# Nanobody variants against a TnsA endonuclease N-terminal domain-containing protein

The surface covered by this nanobody spanned several strands, the end of a helix and the adjoining loops of its target, a bacterial TnsA endonuclease N-terminal domain-containing protein. Every structure and every effect on binding described here was computed by a predictive model rather than measured.

Target sequence: MRNDKNHAGRCTKQTFSKHPGVCRTFSPLQLAYAQQLEEDLGIKEFRSNVPLQDFPLTDGSYTTDFLYTRSDGDMAVRECVYRKKLSLPRTGQLLDASRDYWLRHGITDWAIVIETEDSANAEE

Starting nanobody: QLQLVESGGGLVQAGGSLRLSCTASGSAGYMGWFRQGPGKEREFVAYIFEPVGIIYYADSVKGRFTISRDNAKNTLYLQMNSLKSEDTAVYYCAAKDAARLGEKVWGKGTRVTVSS

Numbering runs sequentially along each chain, not by an antibody scheme. Residues belong to the nanobody unless marked as the target's.

1. The first variant was F49->Y/I54->L/Y56->H/K96->V. Originally, F49 lay against target W102 and H105, I54 against target R47 and L67, and Y56 against target K44, E45 and T69, while K96 paired with target D74. The predicted effect was negative, and the start was retained. The variant could not be placed reliably, and no single edit could be blamed.

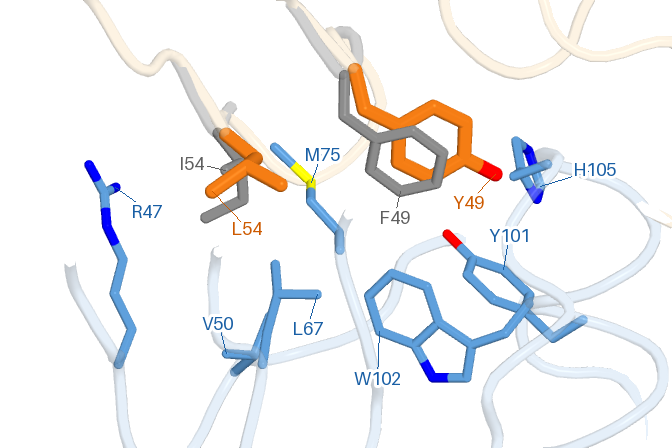
F49->Y and I54->L laid onto the earlier pose near target R47, L67, W102 and H105, with old side chains gray, new ones orange and target residues blue. Here and below, any dashes link polar atoms that lie close in one sampled model; the text counts only contacts that most of the models share.

2. Y30->L/V52->L changed a tyrosine resting on target I107 and a valine touching target V50 and L52. The pair was predicted to boost binding and was carried forward. L30 now met target M75, and the nanobody's L52 touched target L52 and W102. The longer side chain at 52 may have filled this hydrophobic patch better, though neither edit was isolated.

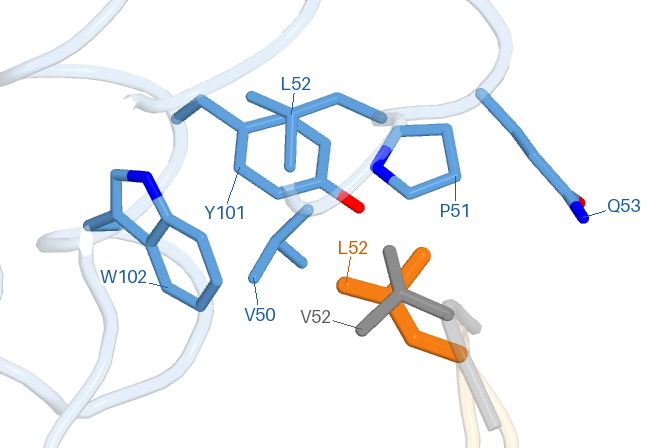
V52->L beside target V50, L52 and W102.

3. A98->P replaced an alanine lying against target R104, in the helix. Predicted binding was essentially unchanged, and alanine stayed. Proline kept the contact, and a new backbone hydrogen bond between L30 and target H105 brought no evident benefit.

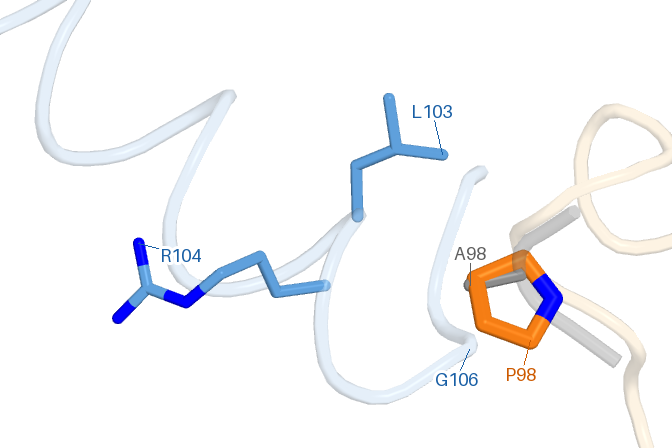
A98->P near target L103, R104 and G106.

4. L101->G removed a side chain that only grazed target T108. The predicted effect was neutral, so the best design so far stood. Glycine was just as marginally engaged, suggesting that the leucine had contributed little.

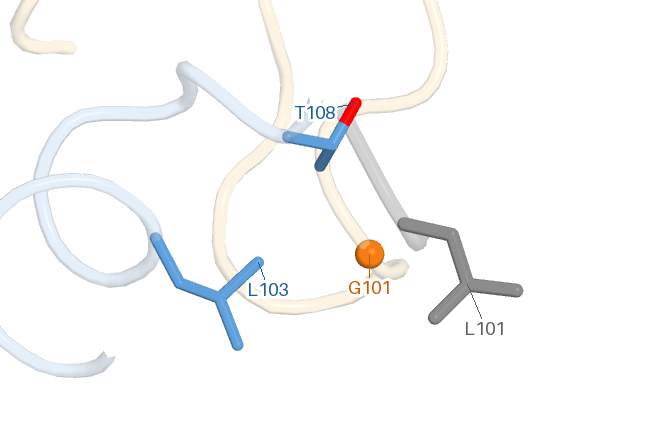
L101->G with target L103 and T108.

5. In Y47->L/K96->Q, the tyrosine had rested on target G73, and the lysine had formed a salt bridge with target D74 while touching target G106. This was a poorer predicted binder. L47 contacted target G73 and M75, and Q96 still reached target G106, but the salt bridge was gone. Losing that charge pair was a plausible cause, although the missing aromatic ring could also have mattered.

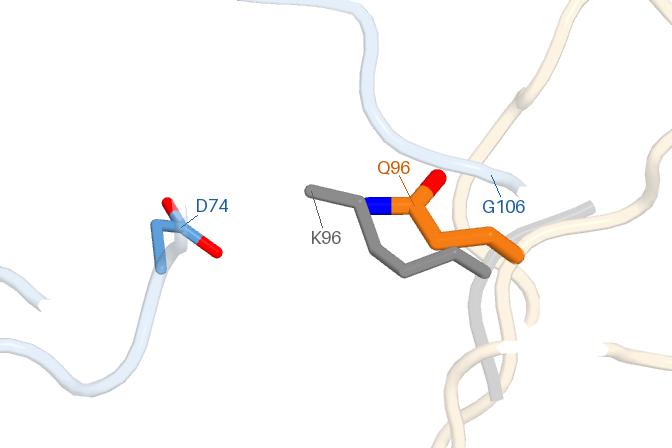
K96->Q beside target D74 and G106.

6. L52->Y/K104->N altered the leucine against target L52 and W102, along with the other lysine paired with target D74. Together they were predicted to diminish binding severely. No dependable arrangement of the complex emerged, so crowding by the tyrosine and loss of the positive charge both remained conjectures.

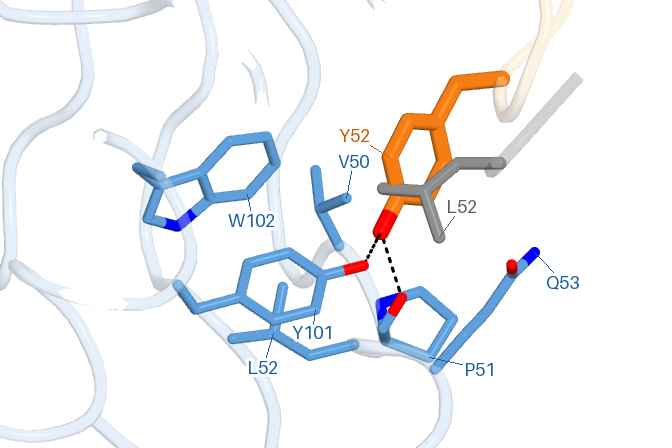
L52->Y among target V50, L52, Y101 and W102.

7. Next came G29->D/Y56->V/L101->G/G102->H. Y56 had covered target K44, E45 and T69, whereas the others made only glancing contact: G29 with target H105, L101 with target T108, and G102 with target G106 and T108. The variant was a better predicted binder and became the best design so far. D29 hydrogen-bonded to target H105, and H102 to the backbone of target L103 while also touching target G106 and T108. V56 retained target E45 and T69, and G101 had no lasting contact. The new polar links around the helix end may have helped, as may the smaller residue at 56.

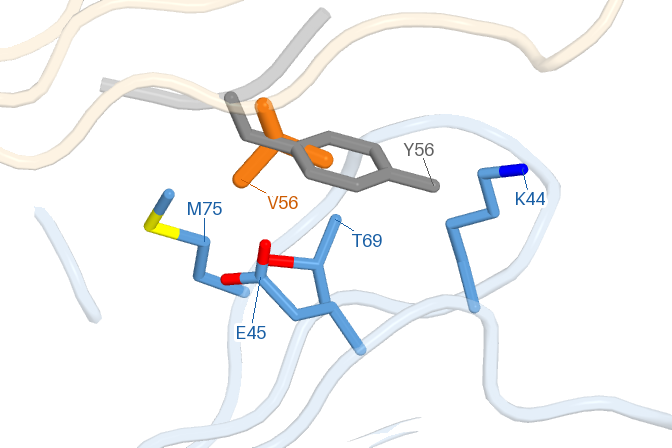
Y56->V against target K44, E45 and T69.

8. V56->Y alone restored tyrosine where valine touched target E45 and T69. The predicted effect was negative. Yet tyrosine contacted target E45, R47 and M75 and hydrogen-bonded to target R47 and the backbone of target L67, while K62 gained a salt bridge to target E45. These richer contacts did not explain the result, but the comparison supported valine as a contributor to the preceding gain.

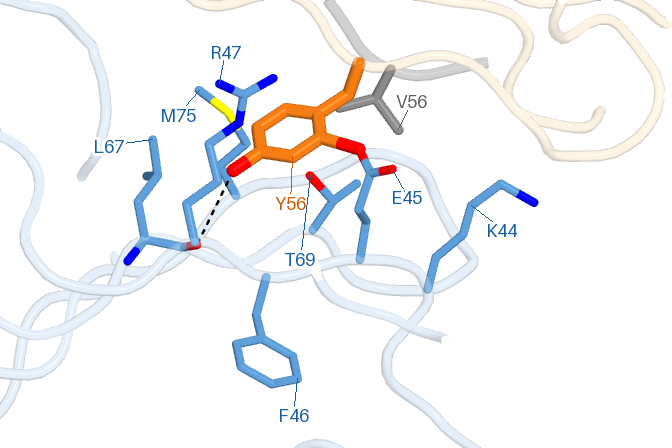
V56->Y with target E45, R47, L67 and M75.

9. P51->N exchanged a proline seated against target H105. It gave a much poorer predicted binder. Asparagine only brushed target Q53 and H105, and a new hydrogen bond from Y47 to the backbone of target G73 did not compensate. Proline probably supplied both a nonpolar face for the histidine and a backbone restraint that positioned its neighbours.

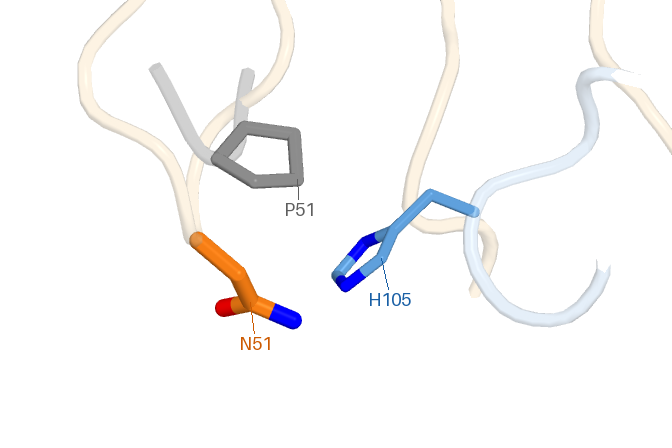
P51->N next to target H105.

10. V56->D put a carboxylate in place of the valine contacting target E45 and T69. This edit was predicted to diminish binding. Aspartate sat close to target E45 and no longer reached target T69. Repulsion between the acids was the likely reason, so small size alone seemed insufficient here.

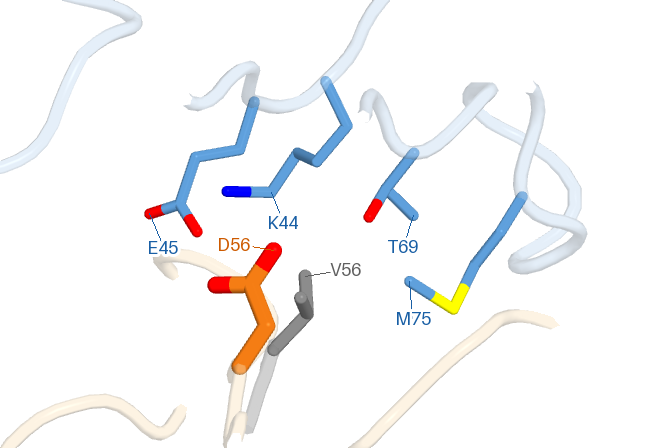
V56->D near target K44, E45 and T69.

11. F49->Q replaced the ring nestled among target W102, H105 and I107. The predicted effect was strongly negative. Glutamine lost those contacts and touched only target M75. A flexible, polar amide presumably could not stand in for a broad hydrophobic ring against this largely aromatic cluster.

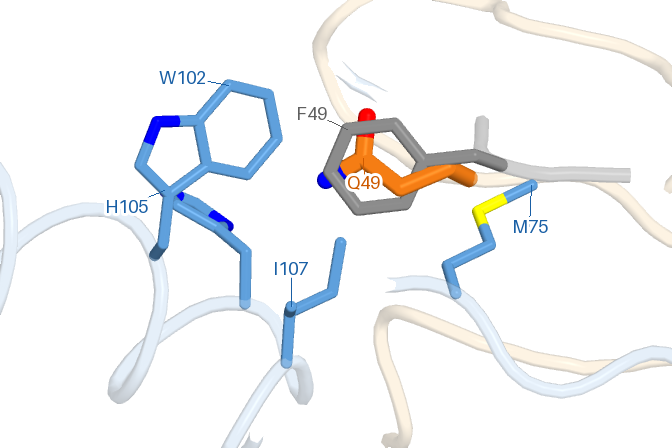
F49->Q among target M75, W102, H105 and I107.

12. L52->E introduced an acid where leucine met target L52 and W102. The variant was a far poorer predicted binder, with no reliable placement on the target. Burying a charge against nonpolar side chains means stripping away its water without offering a partner, which probably accounted for the loss.

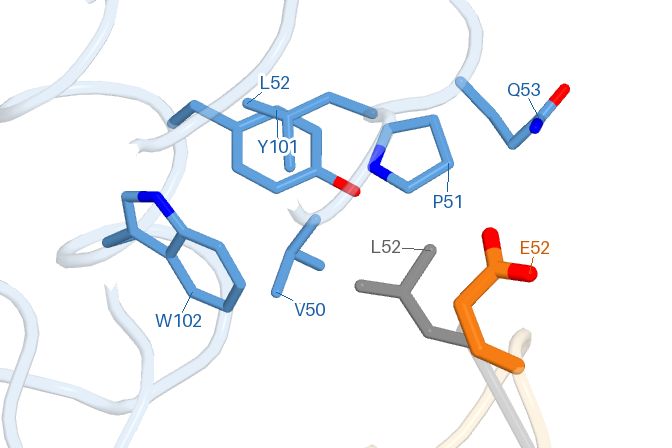
L52->E laid onto the earlier pose beside target V50, L52 and W102.

13. D29->K reversed the charge of the residue hydrogen-bonded to target H105. Predicted binding stayed about level, and aspartate was kept. Lysine still leaned on the histidine without the hydrogen bond, and K104 lost its salt bridge to target D74. Neither interaction appeared indispensable in this setting.

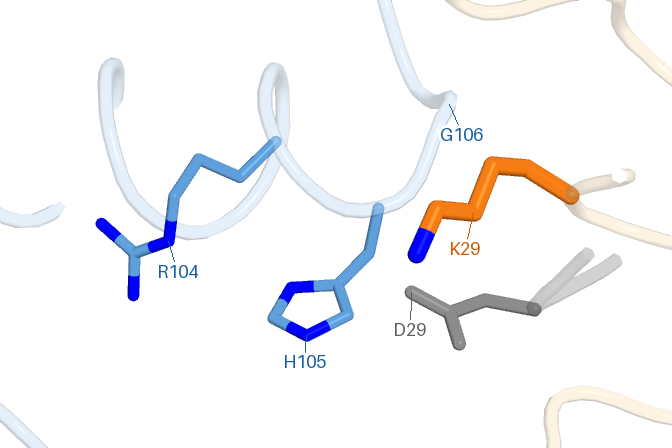
D29->K by target R104, H105 and G106.

14. L30->Y returned the starting residue to a position where leucine touched target M75. It was predicted to boost binding greatly and was adopted into the best design so far. Tyrosine kept that contact and hydrogen-bonded to the backbone of target G73, while Y47 traded its contact with target G73 for a hydrogen bond to target T69. A ring tipped with a hydroxyl seemed well suited to a methionine beside an accessible loop backbone. In hindsight, the gain in variant 2 probably came from V52->L.

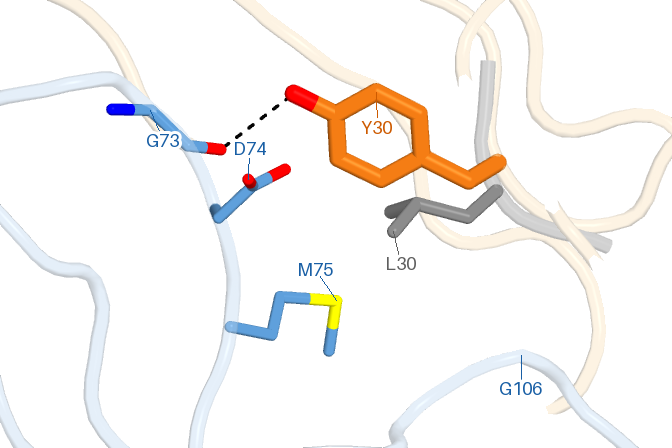
L30->Y with target G73, D74 and M75.

15. I54->E/V56->Y changed the isoleucine lying along target R47 and the valine on target E45 and T69. The predicted effect was sharply negative, and the complex could not be modelled with confidence. Glutamate might have been expected to pair with the arginine, but it also replaced a nonpolar side chain near acidic target E45. Its share of the loss could not be separated from the tyrosine's.

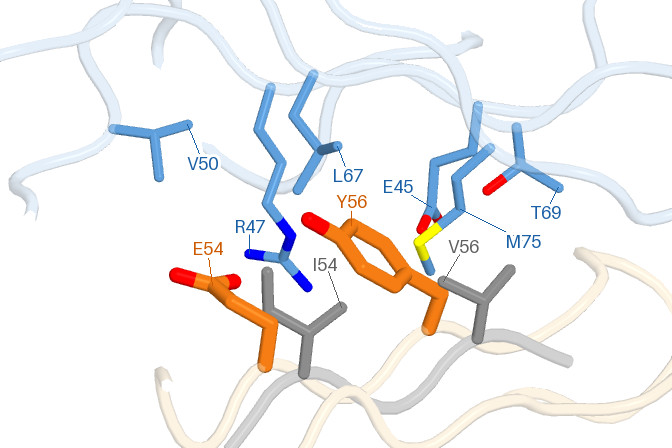
I54->E and V56->Y near target E45, R47, L67 and T69.

16. D29->G/V56->Y removed the aspartate bonded to target H105 and again replaced the valine on target E45 and T69. A much poorer predicted binder resulted. G29 made no persistent contact, while Y56 covered target K44, E45 and T69. Since lysine had been tolerated at 29, having some side chain against the histidine may have mattered more than its charge, although tyrosine at 56 was already a liability.

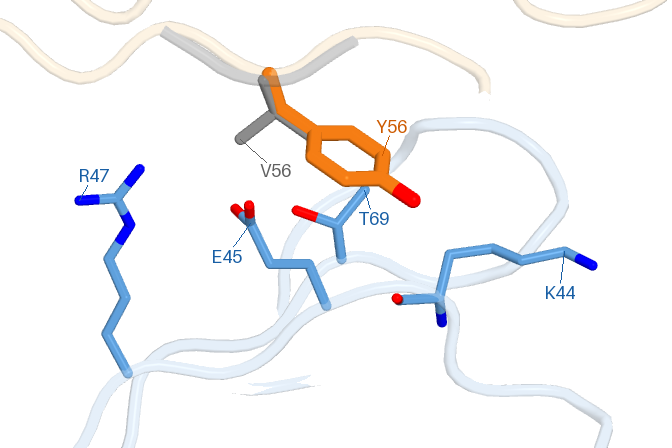
V56->Y beside target K44, E45, R47 and T69.

17. Y47->T/F49->T/P51->Q/I54->Q placed polar residues across the middle of the interface. Y47 had engaged target T69 and M75; F49, target M75, W102, H105 and I107; P51, target H105; and I54, target R47. The combination was predicted to diminish binding heavily and yielded no trustworthy docking. Loss of hydrophobic packing was the likely cause, consistent with the single edits at 49 and 51.

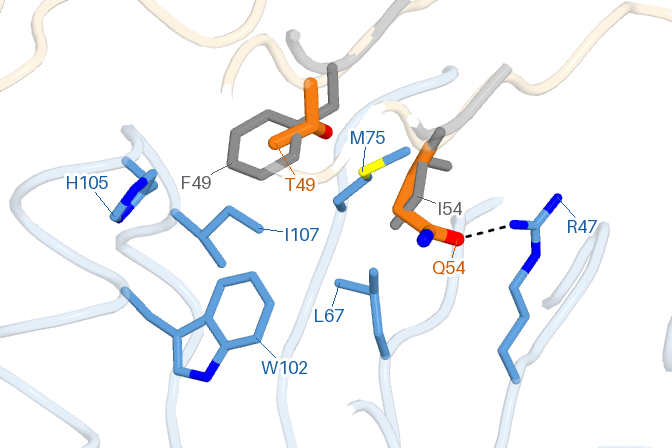
F49->T and I54->Q with target R47, M75, W102 and H105.

18. L52->I/V56->Y swapped the leucine on target W102 for its isomer and enlarged the valine on target E45 and T69. This was a far poorer predicted binder. I52 still touched the tryptophan and Y56 lay over target K44, E45 and T69, but I55 lost its backbone hydrogen bond to target R47. Either edit might have nudged this segment away from the target strand.

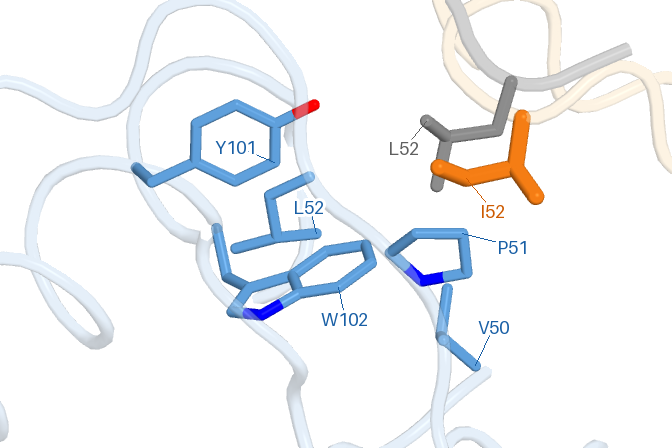
L52->I among target V50, L52 and W102.

19. K104->R preserved the charge of a lysine salt-bridged to target D74. The predicted effect was large and negative. Arginine kept the bridge, but I55 lost its backbone bond to target R47, and V56 its contact with target T69. The bulkier guanidinium group may have shifted the nanobody, since the local contacts offered no explanation.

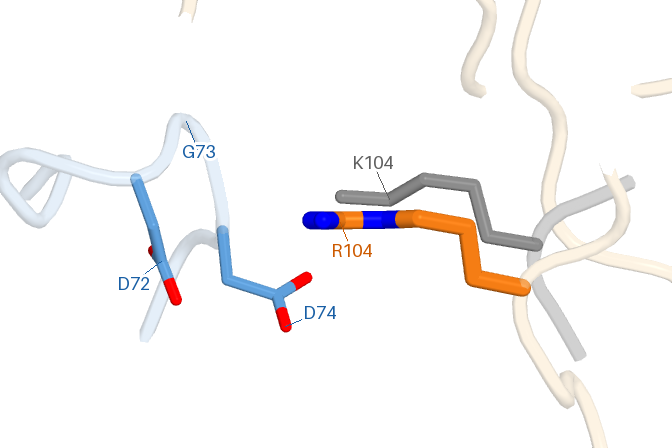
K104->R near target D72, G73 and D74.

The best design overall was variant 14, a far better predicted binder than the start, with a confidently modelled interface. Its net edits were G29->D/V52->L/Y56->V/L101->G/G102->H.

Final nanobody: QLQLVESGGGLVQAGGSLRLSCTASGSADYMGWFRQGPGKEREFVAYIFEPLGIIVYADSVKGRFTISRDNAKNTLYLQMNSLKSEDTAVYYCAAKDAARGHEKVWGKGTRVTVSS

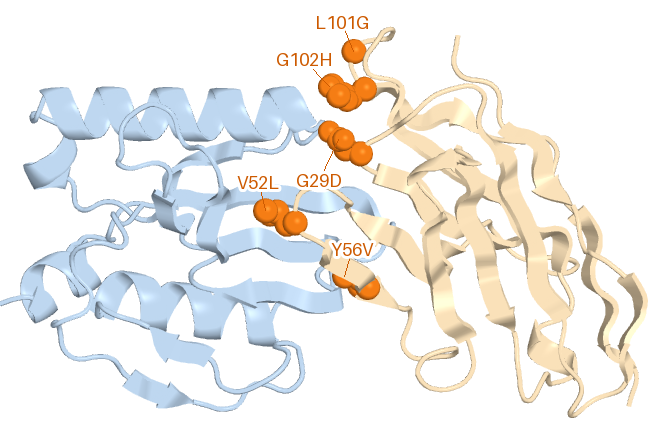
The whole final complex, with the target pale blue, the nanobody pale orange and side chains that differ from the start as orange spheres.

The predictions favored a hydrophobic centre against target W102, H105 and I107, built from an aromatic ring at 49, proline at 51 and leucine at 52. Polar or charged replacements there were very costly. Beside it, they favored tyrosine at 30, lying on target M75 and bonding to the backbone of target G73, with Y47 engaging target T69. Along the target's strands, compact, uncharged valine at 56 was preferred to tyrosine or aspartate, while I54 and the backbone of I55 held target R47.

At the rim, the favored design kept lysines at 96 and 104 facing target D74, and arginine was no substitute at 104. D29 and H102 added hydrogen bonds around the helix end, though their separate benefits were not established, and positions 29, 98 and 101 each tolerated the single edit tried. On these predictions, the things to avoid were polar side chains in the hydrophobic centre, an acid or a bulky ring beside target E45, and edits that loosened the backbone bond to target R47.